# Editing a nanobody against an ABM domain-containing protein

The starting design is a nanobody that sets its CDR3 loop against the helices and strands of an ABM domain-containing protein. All structures and outcomes here are computed predictions about the interface, not measurements.

Target: MPIARYWVVKTGGNEVTEDMVNVWKENFLDYAMQNGCLRGALVADDERIIAVSMWPDMAALEAVVESDHYSVIGEAVGASWGAGGIDLSEDIEFVCNGDVLAMMVPGGM

Starting design: QVQLQESGGGLVQPGGSLRLSCAASGSSFSGLTMGWYRQPPGKQREWVATITSGGSTKYADSVKGRFAISRDNAKNTVYLQMNDLKPEDTAVYYCNADGPFTYSWGQGTQVTVSS

In silico complex, binder last:
């Protein structure tokens, strides 16, 4: 069963900059995609940032989130976003890992 | 870096109760999603219960109505109240902390339900 992982942090009215997006993409998403992640997105509005990733199963997700490298990524993203006023450890609204109950993809690949 | 320590496990008769605790050390406990998982003998670790930062709870069907997860953010502690225990609840119980770039496990506490 595919897994979707979401987490949500508050912006506190701070701007989400291109540099913040690039640090997340280049550190986390690139690593995740090389290690079984199926796809990911970083979504924002004025109030929050939402990180989304999809995985073939919980074991694939756990291999990444339990890795030492995941903590190293967290330090890099945390330093970048923290400099922009967004605290990944204090501004968390919500975290979820859930089964994908329905999904549609265009055509077969 | 969140460190987790479970306690409260032990030997109990069927129909009995236990309360597990998981003390977290580190910042940001209040924003994390906390969970309890268990690993029965010879089986893979399985999800038991989750509590979000906002206090919303979810339970595996096998424990719904018998187990209750709660949290005390002032004490950085999550609890699992286990009632009406059955032999199939025998397992090592693990606490989990989940957040942005955080996914941590405790060392586990043994629960044995034996007639």
């Amino acid at each position: 069963m595919p897994i979707a992982r979401y987490w949500v942090v508050k912006t506190g009215g701070n701007e989400v900059t291109e540099d913040m997006v690039n640090v997340w993409k280049e550190n986390f998403l690139d690593y995740a995609m090389q290690n079984g992640c199926l796809r990911g997105a970083l979504v924002a509005d004025d109030e929050r940032i939402i990180a989304v990733s999809m995985w073939p199963d919980m074991a694939a997700l756990e291999a990444v989130v339990e890795s030492d490298h995941y903590s190293v990524i967290g330090e890099a993203v945390g330093a970048s976003w923290g400099a922009g006023g967004i605290d990944l450890s204090e501004d968390i609204e919500f975290v979820c890992n859930g089964d994908v109950l329905a999904m549609m993809v265009p055509g077969g690949m | 870096q969140v460190q987790l320590q479970e306690s409260g496990g032990g030997l109990v008769q069927p129909g009995g109760s236990l309360r597990l605790s998981c003390a977290a050390s580190g910042s940001s406990f209040s924003g994390l999603t906390m969970g309890w998982y268990r690993q029965p003998p010879g089986k893979q670790r399985e999800w038991v219960a989750t509590i979000t930062s906002g206090g919303s709870t979810k339970y595996a069907d096998s424990v719904k109505g018998r187990f209750a997860i709660s949290r005390d953010n002032a004490k950085n502690t999550v609890y699992l109240q286990m009632n009406d225990l059955k032999p199939e609840d025998t397992a090592v119980y693990y606490c989990n902390a989940d957040g942005p770039f955080t996914y941590s496990w405790g060392q586990g506490t043994q629960v044995t339900v034996s007639s």

Numbering is sequential along each chain. In CDR3, F101 occupies a hydrophobic pocket formed by target W7, F28, Y70, I73, G74, V77 and L88, while binder D98 pairs with target R5. CDR1 meets the target loop around S89, and CDR2 the strand around E93. Each round edits the parent, the best binder design so far.

## Round 1

Problem: We change F to R at position 101, in the pocket, and Y to H at 103, against target V65 and E66. Is this variant a poorer predicted binder than the parent?

Solution: Yes, far poorer, with no reliable pose. Burying a charge in the pocket is probably costly.

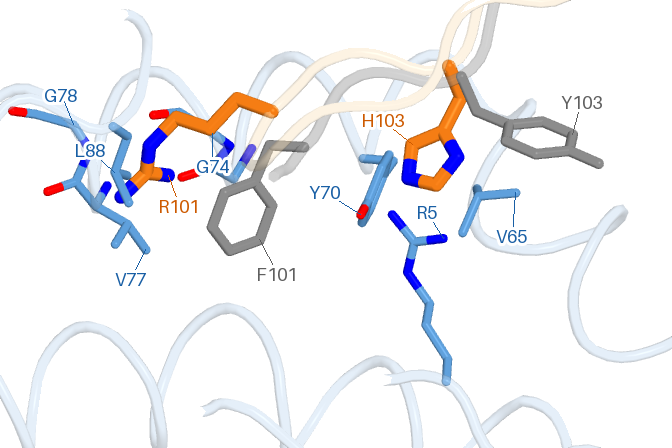
F101R and Y103H overlaid on the parent's pose near target V65 and Y70, with old side chains gray, new ones orange and target residues blue. Each close-up shows one of several predicted models, with close polar atoms joined by dashes; the text counts only contacts that most of the models share.

## Round 2

Problem: Binder S28 hydrogen-bonds to target S89, and G31 grazes target I92. Do S to T at position 28 and G to L at 31 affect binding at all?

Solution: Yes, predicted binding weakens. L31 rests against target E90 and I92, but T28 loses the hydrogen bond, which may matter more.

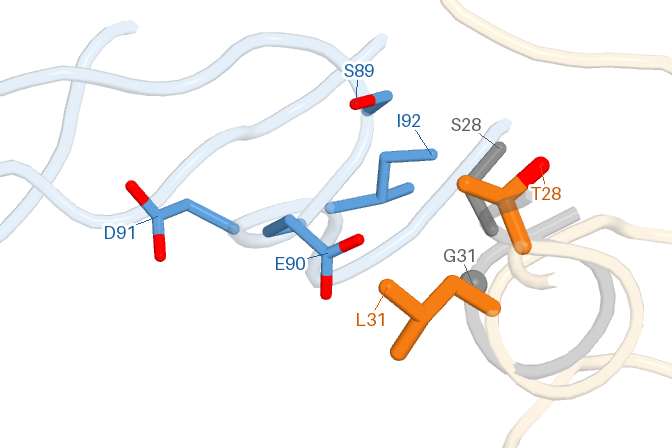
S28T and G31L beside target S89, E90 and I92.

## Round 3

Problem: We change S to N at position 27, S to R at 28 and G to L at 31, along the target loop, plus G to Q at 99, whose backbone bonds to target R5. How does engagement change?

Solution: Predicted engagement falls sharply, and no dependable pose emerges. Position 99 may lack room for a side chain.

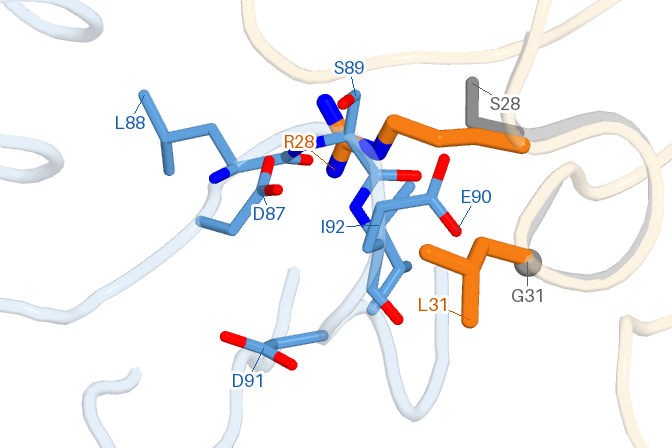
S28R and G31L overlaid on the parent's pose near target S89 and I92.

## Round 4

Problem: Binder S28, G99, P100 and Y103 touch target S89, R5, W7 and V65, respectively. True or false: S to D at position 28, G to N at 99, P to N at 100 and Y to H at 103 weaken predicted binding.

Solution: True, greatly, and the placement becomes uncertain. Replacing glycine and proline may distort CDR3.

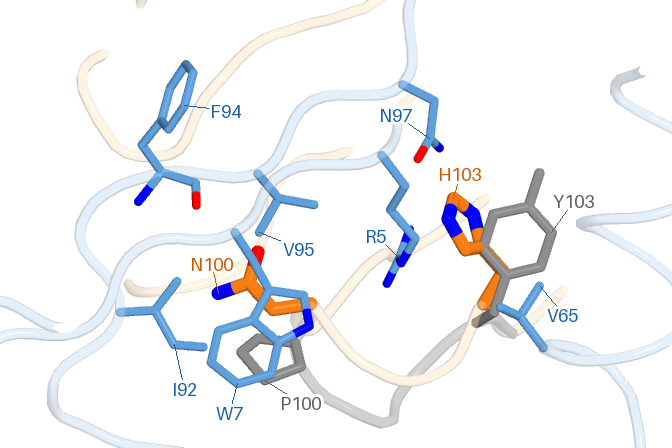
P100N and Y103H overlaid on the parent's pose near target W7 and V65.

## Round 5

Problem: Binder T102 brushes target R5 and Y70. Does T to V at position 102 give a poorer binder?

Solution: No, a better predicted binder, which becomes the parent. V102 makes the same faint contacts, so they do not explain the gain.

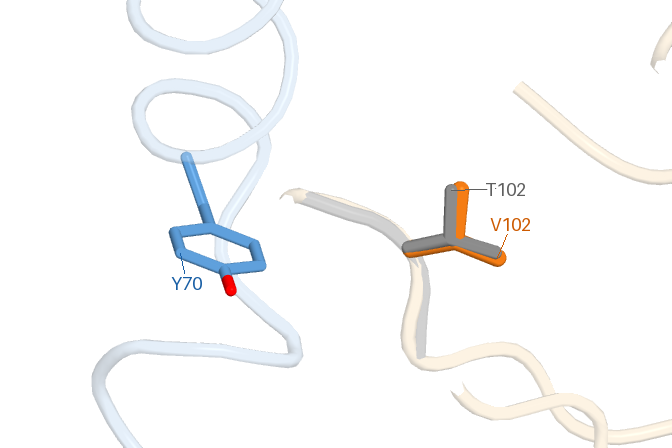
T102V beside target Y70.

## Round 6

Problem: Binder S30, L32 and S53 skim the target between E90 and E93, and F101 fills the pocket. Do S to N at position 30, L to D at 32, S to R at 53 and F to Y at 101 do anything to binding?

Solution: Yes, modelled binding weakens. R53 gains a salt bridge to target E90, but binder S28 and W105 lose hydrogen bonds. Y101 keeps the pocket contacts without the backbone bond to target Y70, and its hydroxyl may suit this greasy site poorly.

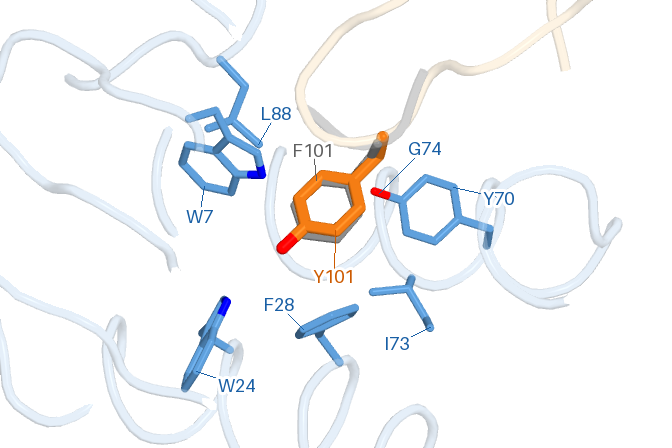
F101Y among target W7, F28 and Y70.

## Round 7

Problem: How does F to L at position 101, the pocket residue, change engagement on its own?

Solution: It weakens predicted engagement. Leucine loses packing with target I73 and L88 and the backbone bond to Y70. The pocket apparently prefers a larger, flat ring.

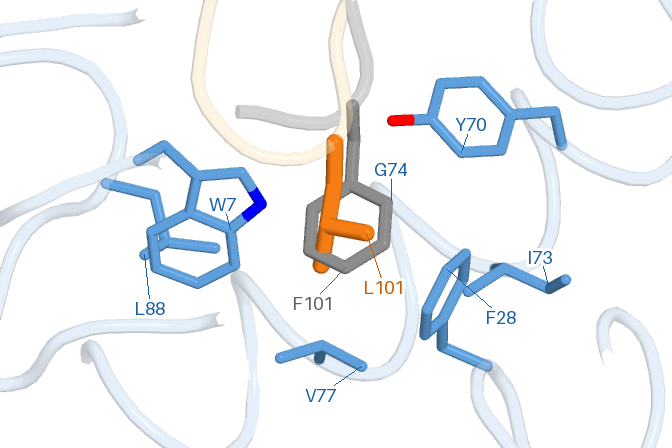
F101L among target Y70, I73 and L88.

## Round 8

Problem: Binder T33 grazes target V95, and T52 makes no lasting contact. True or false: T to R at position 33 and T to Q at 52 weaken binding.

Solution: False, predicted binding strengthens, and both edits join the parent. R33 lies against target V95, while Q52 meets target F94 and hydrogen-bonds to the V95 backbone. Longer side chains seem to reach this strand better.

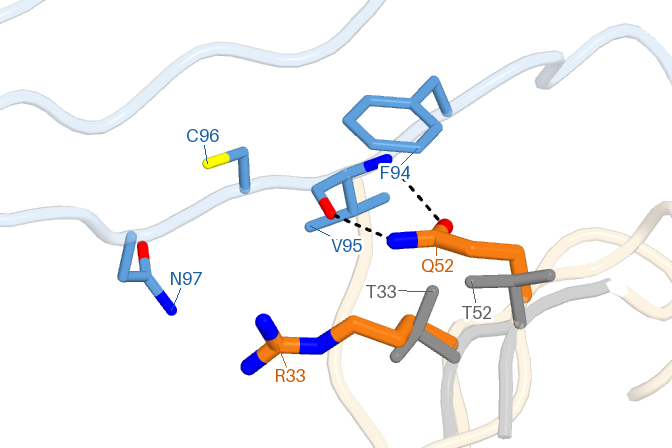
T33R and T52Q beside target F94 and V95.

## Round 9

Problem: We change L to I at position 32, near target I92, P to D at 100 and F to W at 101, both on target W7, and Y to E at 103, which now hydrogen-bonds to target E62. Is this a poorer binder?

Solution: Yes, far poorer in prediction, without a trustworthy pose. Tryptophan may overfill the pocket, and the new acids would face hydrophobic or acidic surroundings.

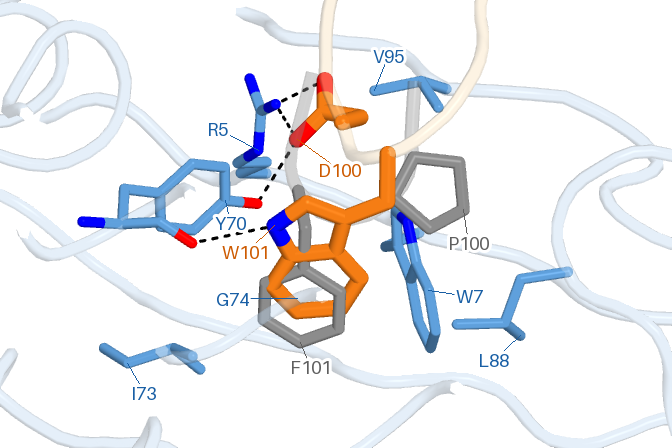
P100D and F101W near target W7 and Y70.

## Round 10

Problem: Binder L32 and S53 touch target I92, Q52 holds the strand, and Y103 covers target E62, V65 and E66. Do L to M at position 32, Q to M at 52, S to I at 53 and Y to K at 103 alter binding?

Solution: Yes, predicted binding drops steeply, although K103 forms salt bridges with target E62 and E66. Lost hydrogen bonds from binder positions 52, 53 and 101 may outweigh them.

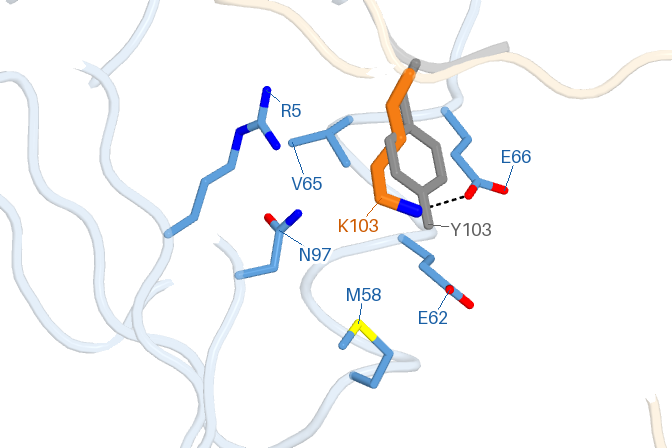
Y103K beside target E62 and E66.

## Round 11

Problem: We change G to I at position 31, by the target loop, G to Y at 99, on target R5, and P to V at 100 and F to N at 101, at the pocket. How does engagement respond?

Solution: Computed engagement is much weaker, with no convincing placement. Losing the ring while reshaping CDR3 probably removes the anchor.

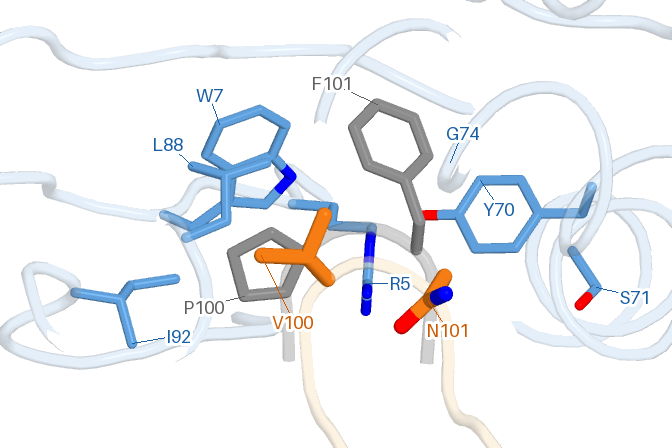
P100V and F101N near target W7 and L88.

## Round 12

Problem: Binder Q52 holds target F94 and V95, and P100 sits on target W7, L88 and I92. True or false: Q to T at position 52 and P to A at 100 weaken binding.

Solution: True, as predicted here. A100 keeps proline's partners, but T52 and R33 lose their hold on the strand. Glutamine may support its neighbor, though alanine could also loosen CDR3.

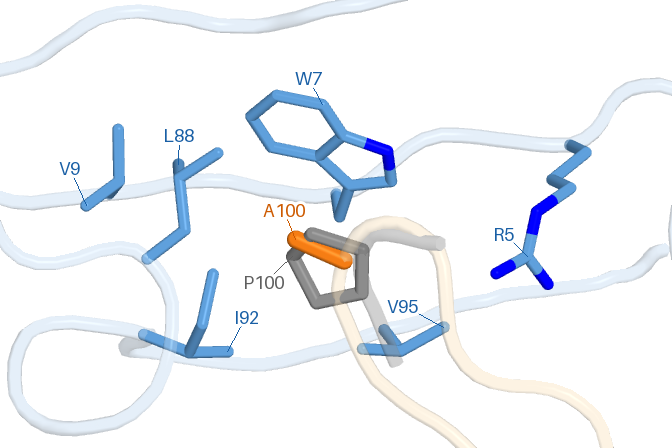
P100A against target W7, L88 and I92.

## Round 13

Problem: We change S to F at position 28 and G to A at 31, beside target S89, with P to G at 100 and F to Y at 101, at the pocket. Is this variant a poorer binder?

Solution: Yes, it is predicted to be far poorer. A31 adds packing, but binder positions 28 and 99 lose hydrogen bonds, and G100 trades packing for backbone bonds. A floppier CDR3 may contribute.

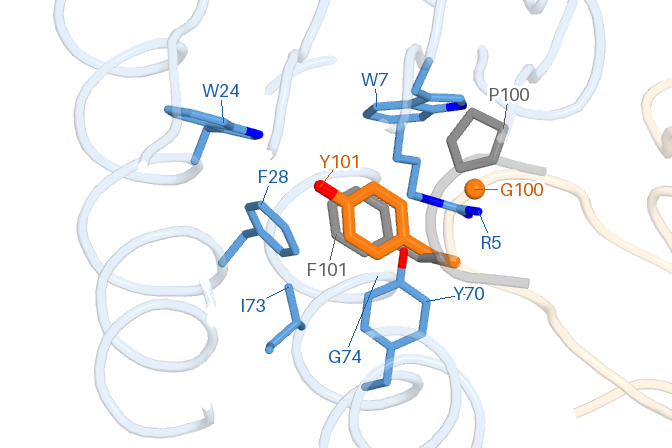
P100G and F101Y near target R5, W7 and Y70.

## Round 14

Problem: Binder G31 and L32 lightly touch target I92. Do G to Y at position 31 and L to W at 32 matter for binding?

Solution: Yes, they weaken predicted binding. Y31 covers target S89, E90 and I92, W32 adds no packing, and binder S28 loses its bond to target E90. The rings may crowd CDR1.

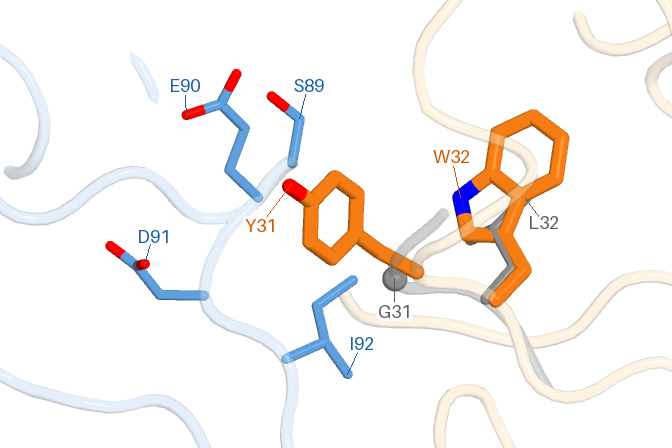
G31Y and L32W beside target E90 and I92.

## Round 15

Problem: We change S to G at position 28, G to V at 99, P to S at 100 and Y to F at 103, which touch target S89, R5, W7 and E62, respectively. What happens to engagement?

Solution: Modelled engagement weakens severely, leaving the pose unresolved. A disturbed CDR3 turn is again plausible.

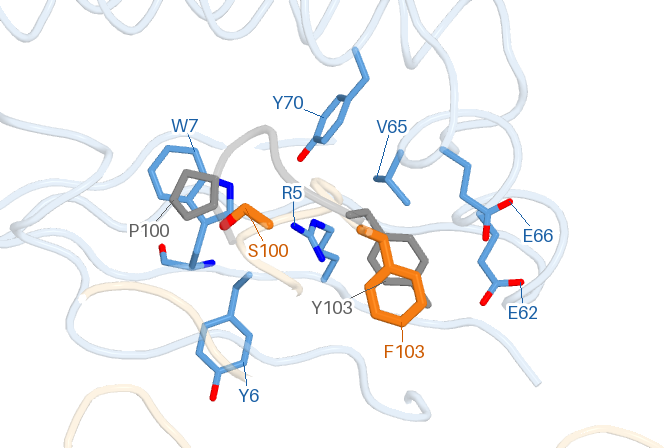
P100S and Y103F overlaid on the parent's pose near target W7 and E62.

## Round 16

Problem: Binder G31 skims target S89 and I92. True or false: G to K at position 31 makes a weaker binder.

Solution: False; predicted binding barely shifts, and the parent stays. K31 lies along target S89, E90 and I92, so extra contact need not bring a gain.

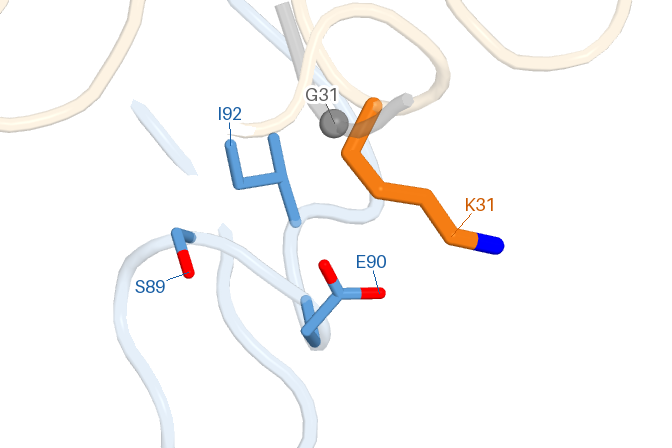
G31K beside target S89, E90 and I92.

## Round 17

Problem: Binder S28 hydrogen-bonds to target S89 and E90, and Y103 to target E62. Do S to I at position 28 and Y to I at 103 give a poorer binder?

Solution: Yes, a far poorer predicted binder. The isoleucines keep some packing, but those bonds vanish, as does the one from binder W105 to target E66. These acidic patches probably favor polar partners.

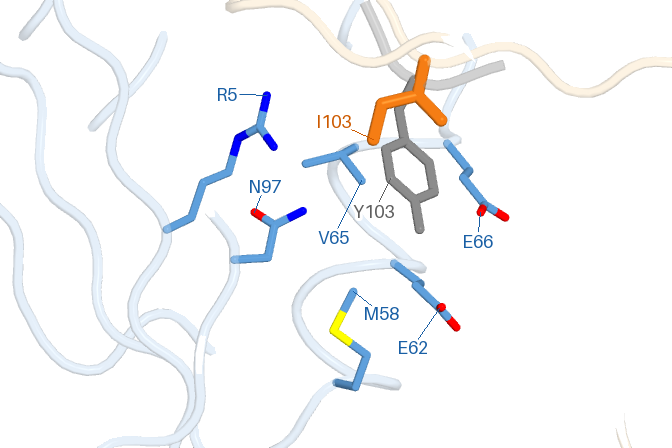
Y103I beside target E62, V65 and E66.

## Round 18

Problem: Binder G31 and L32 graze target I92, while F29 and G54 make no stable contact. Do F to L at position 29, G to K at 31, L to F at 32 and G to D at 54 do anything to binding?

Solution: Yes, predicted binding strengthens, and all are kept. K31 meets target E90 and I92, F32 meets target S89 and I92, and L29 and D54 remain off the interface. Since K31 alone is neutral, F32's packing may help, though no variant isolates it.

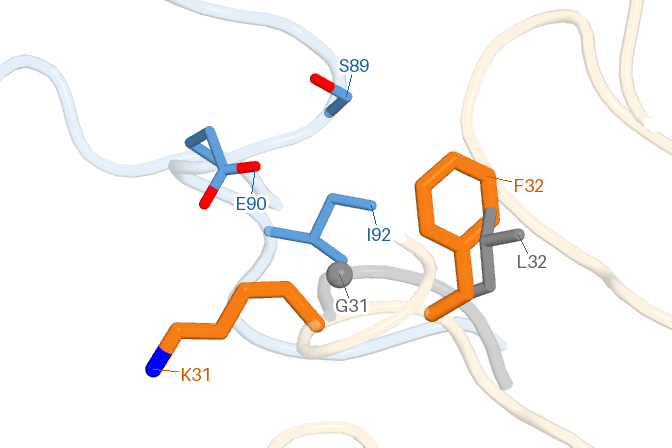
G31K and L32F beside target S89, E90 and I92.

## What the target wants

The best design combines the edits of rounds 5, 8 and 18 and is predicted to bind far better than the start, with a confidently modelled interface.

Final design: QVQLQESGGGLVQPGGSLRLSCAASGSSLSKFRMGWYRQPPGKQREWVATIQSDGSTKYADSVKGRFAISRDNAKNTVYLQMNDLKPEDTAVYYCNADGPFVYSWGQGTQVTVSS

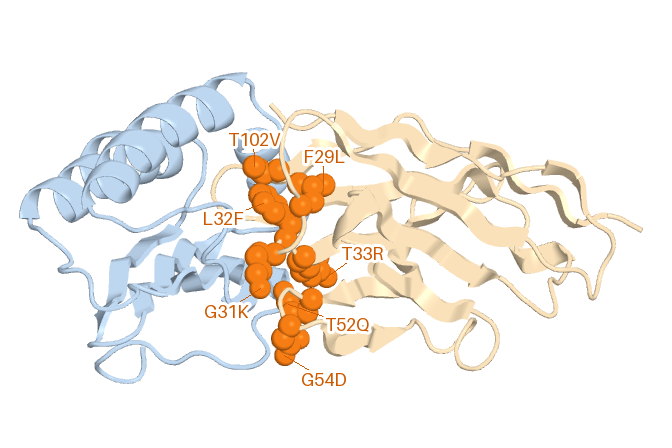
The final complex, with the target pale blue, the binder pale orange and changed side chains as orange spheres.

The predictions favor a CDR3 anchor: phenylalanine at 101 in the hydrophobic pocket, glycine and proline at 99 and 100, D98 opposite target R5, and tyrosine at 103 against the acidic helix. Valine beats threonine at 102, for unclear reasons.

Around that anchor, they favor long polar side chains, R33 and Q52, reaching the target strand, and K31 with F32 along the target loop, as introduced alongside L29 and D54. They disfavor variants that replace F101, remodel the glycine-proline turn, pair Y31 with W32, or give up the hydrogen bonds of S28, Q52 and Y103, though most of that evidence comes from combined edits.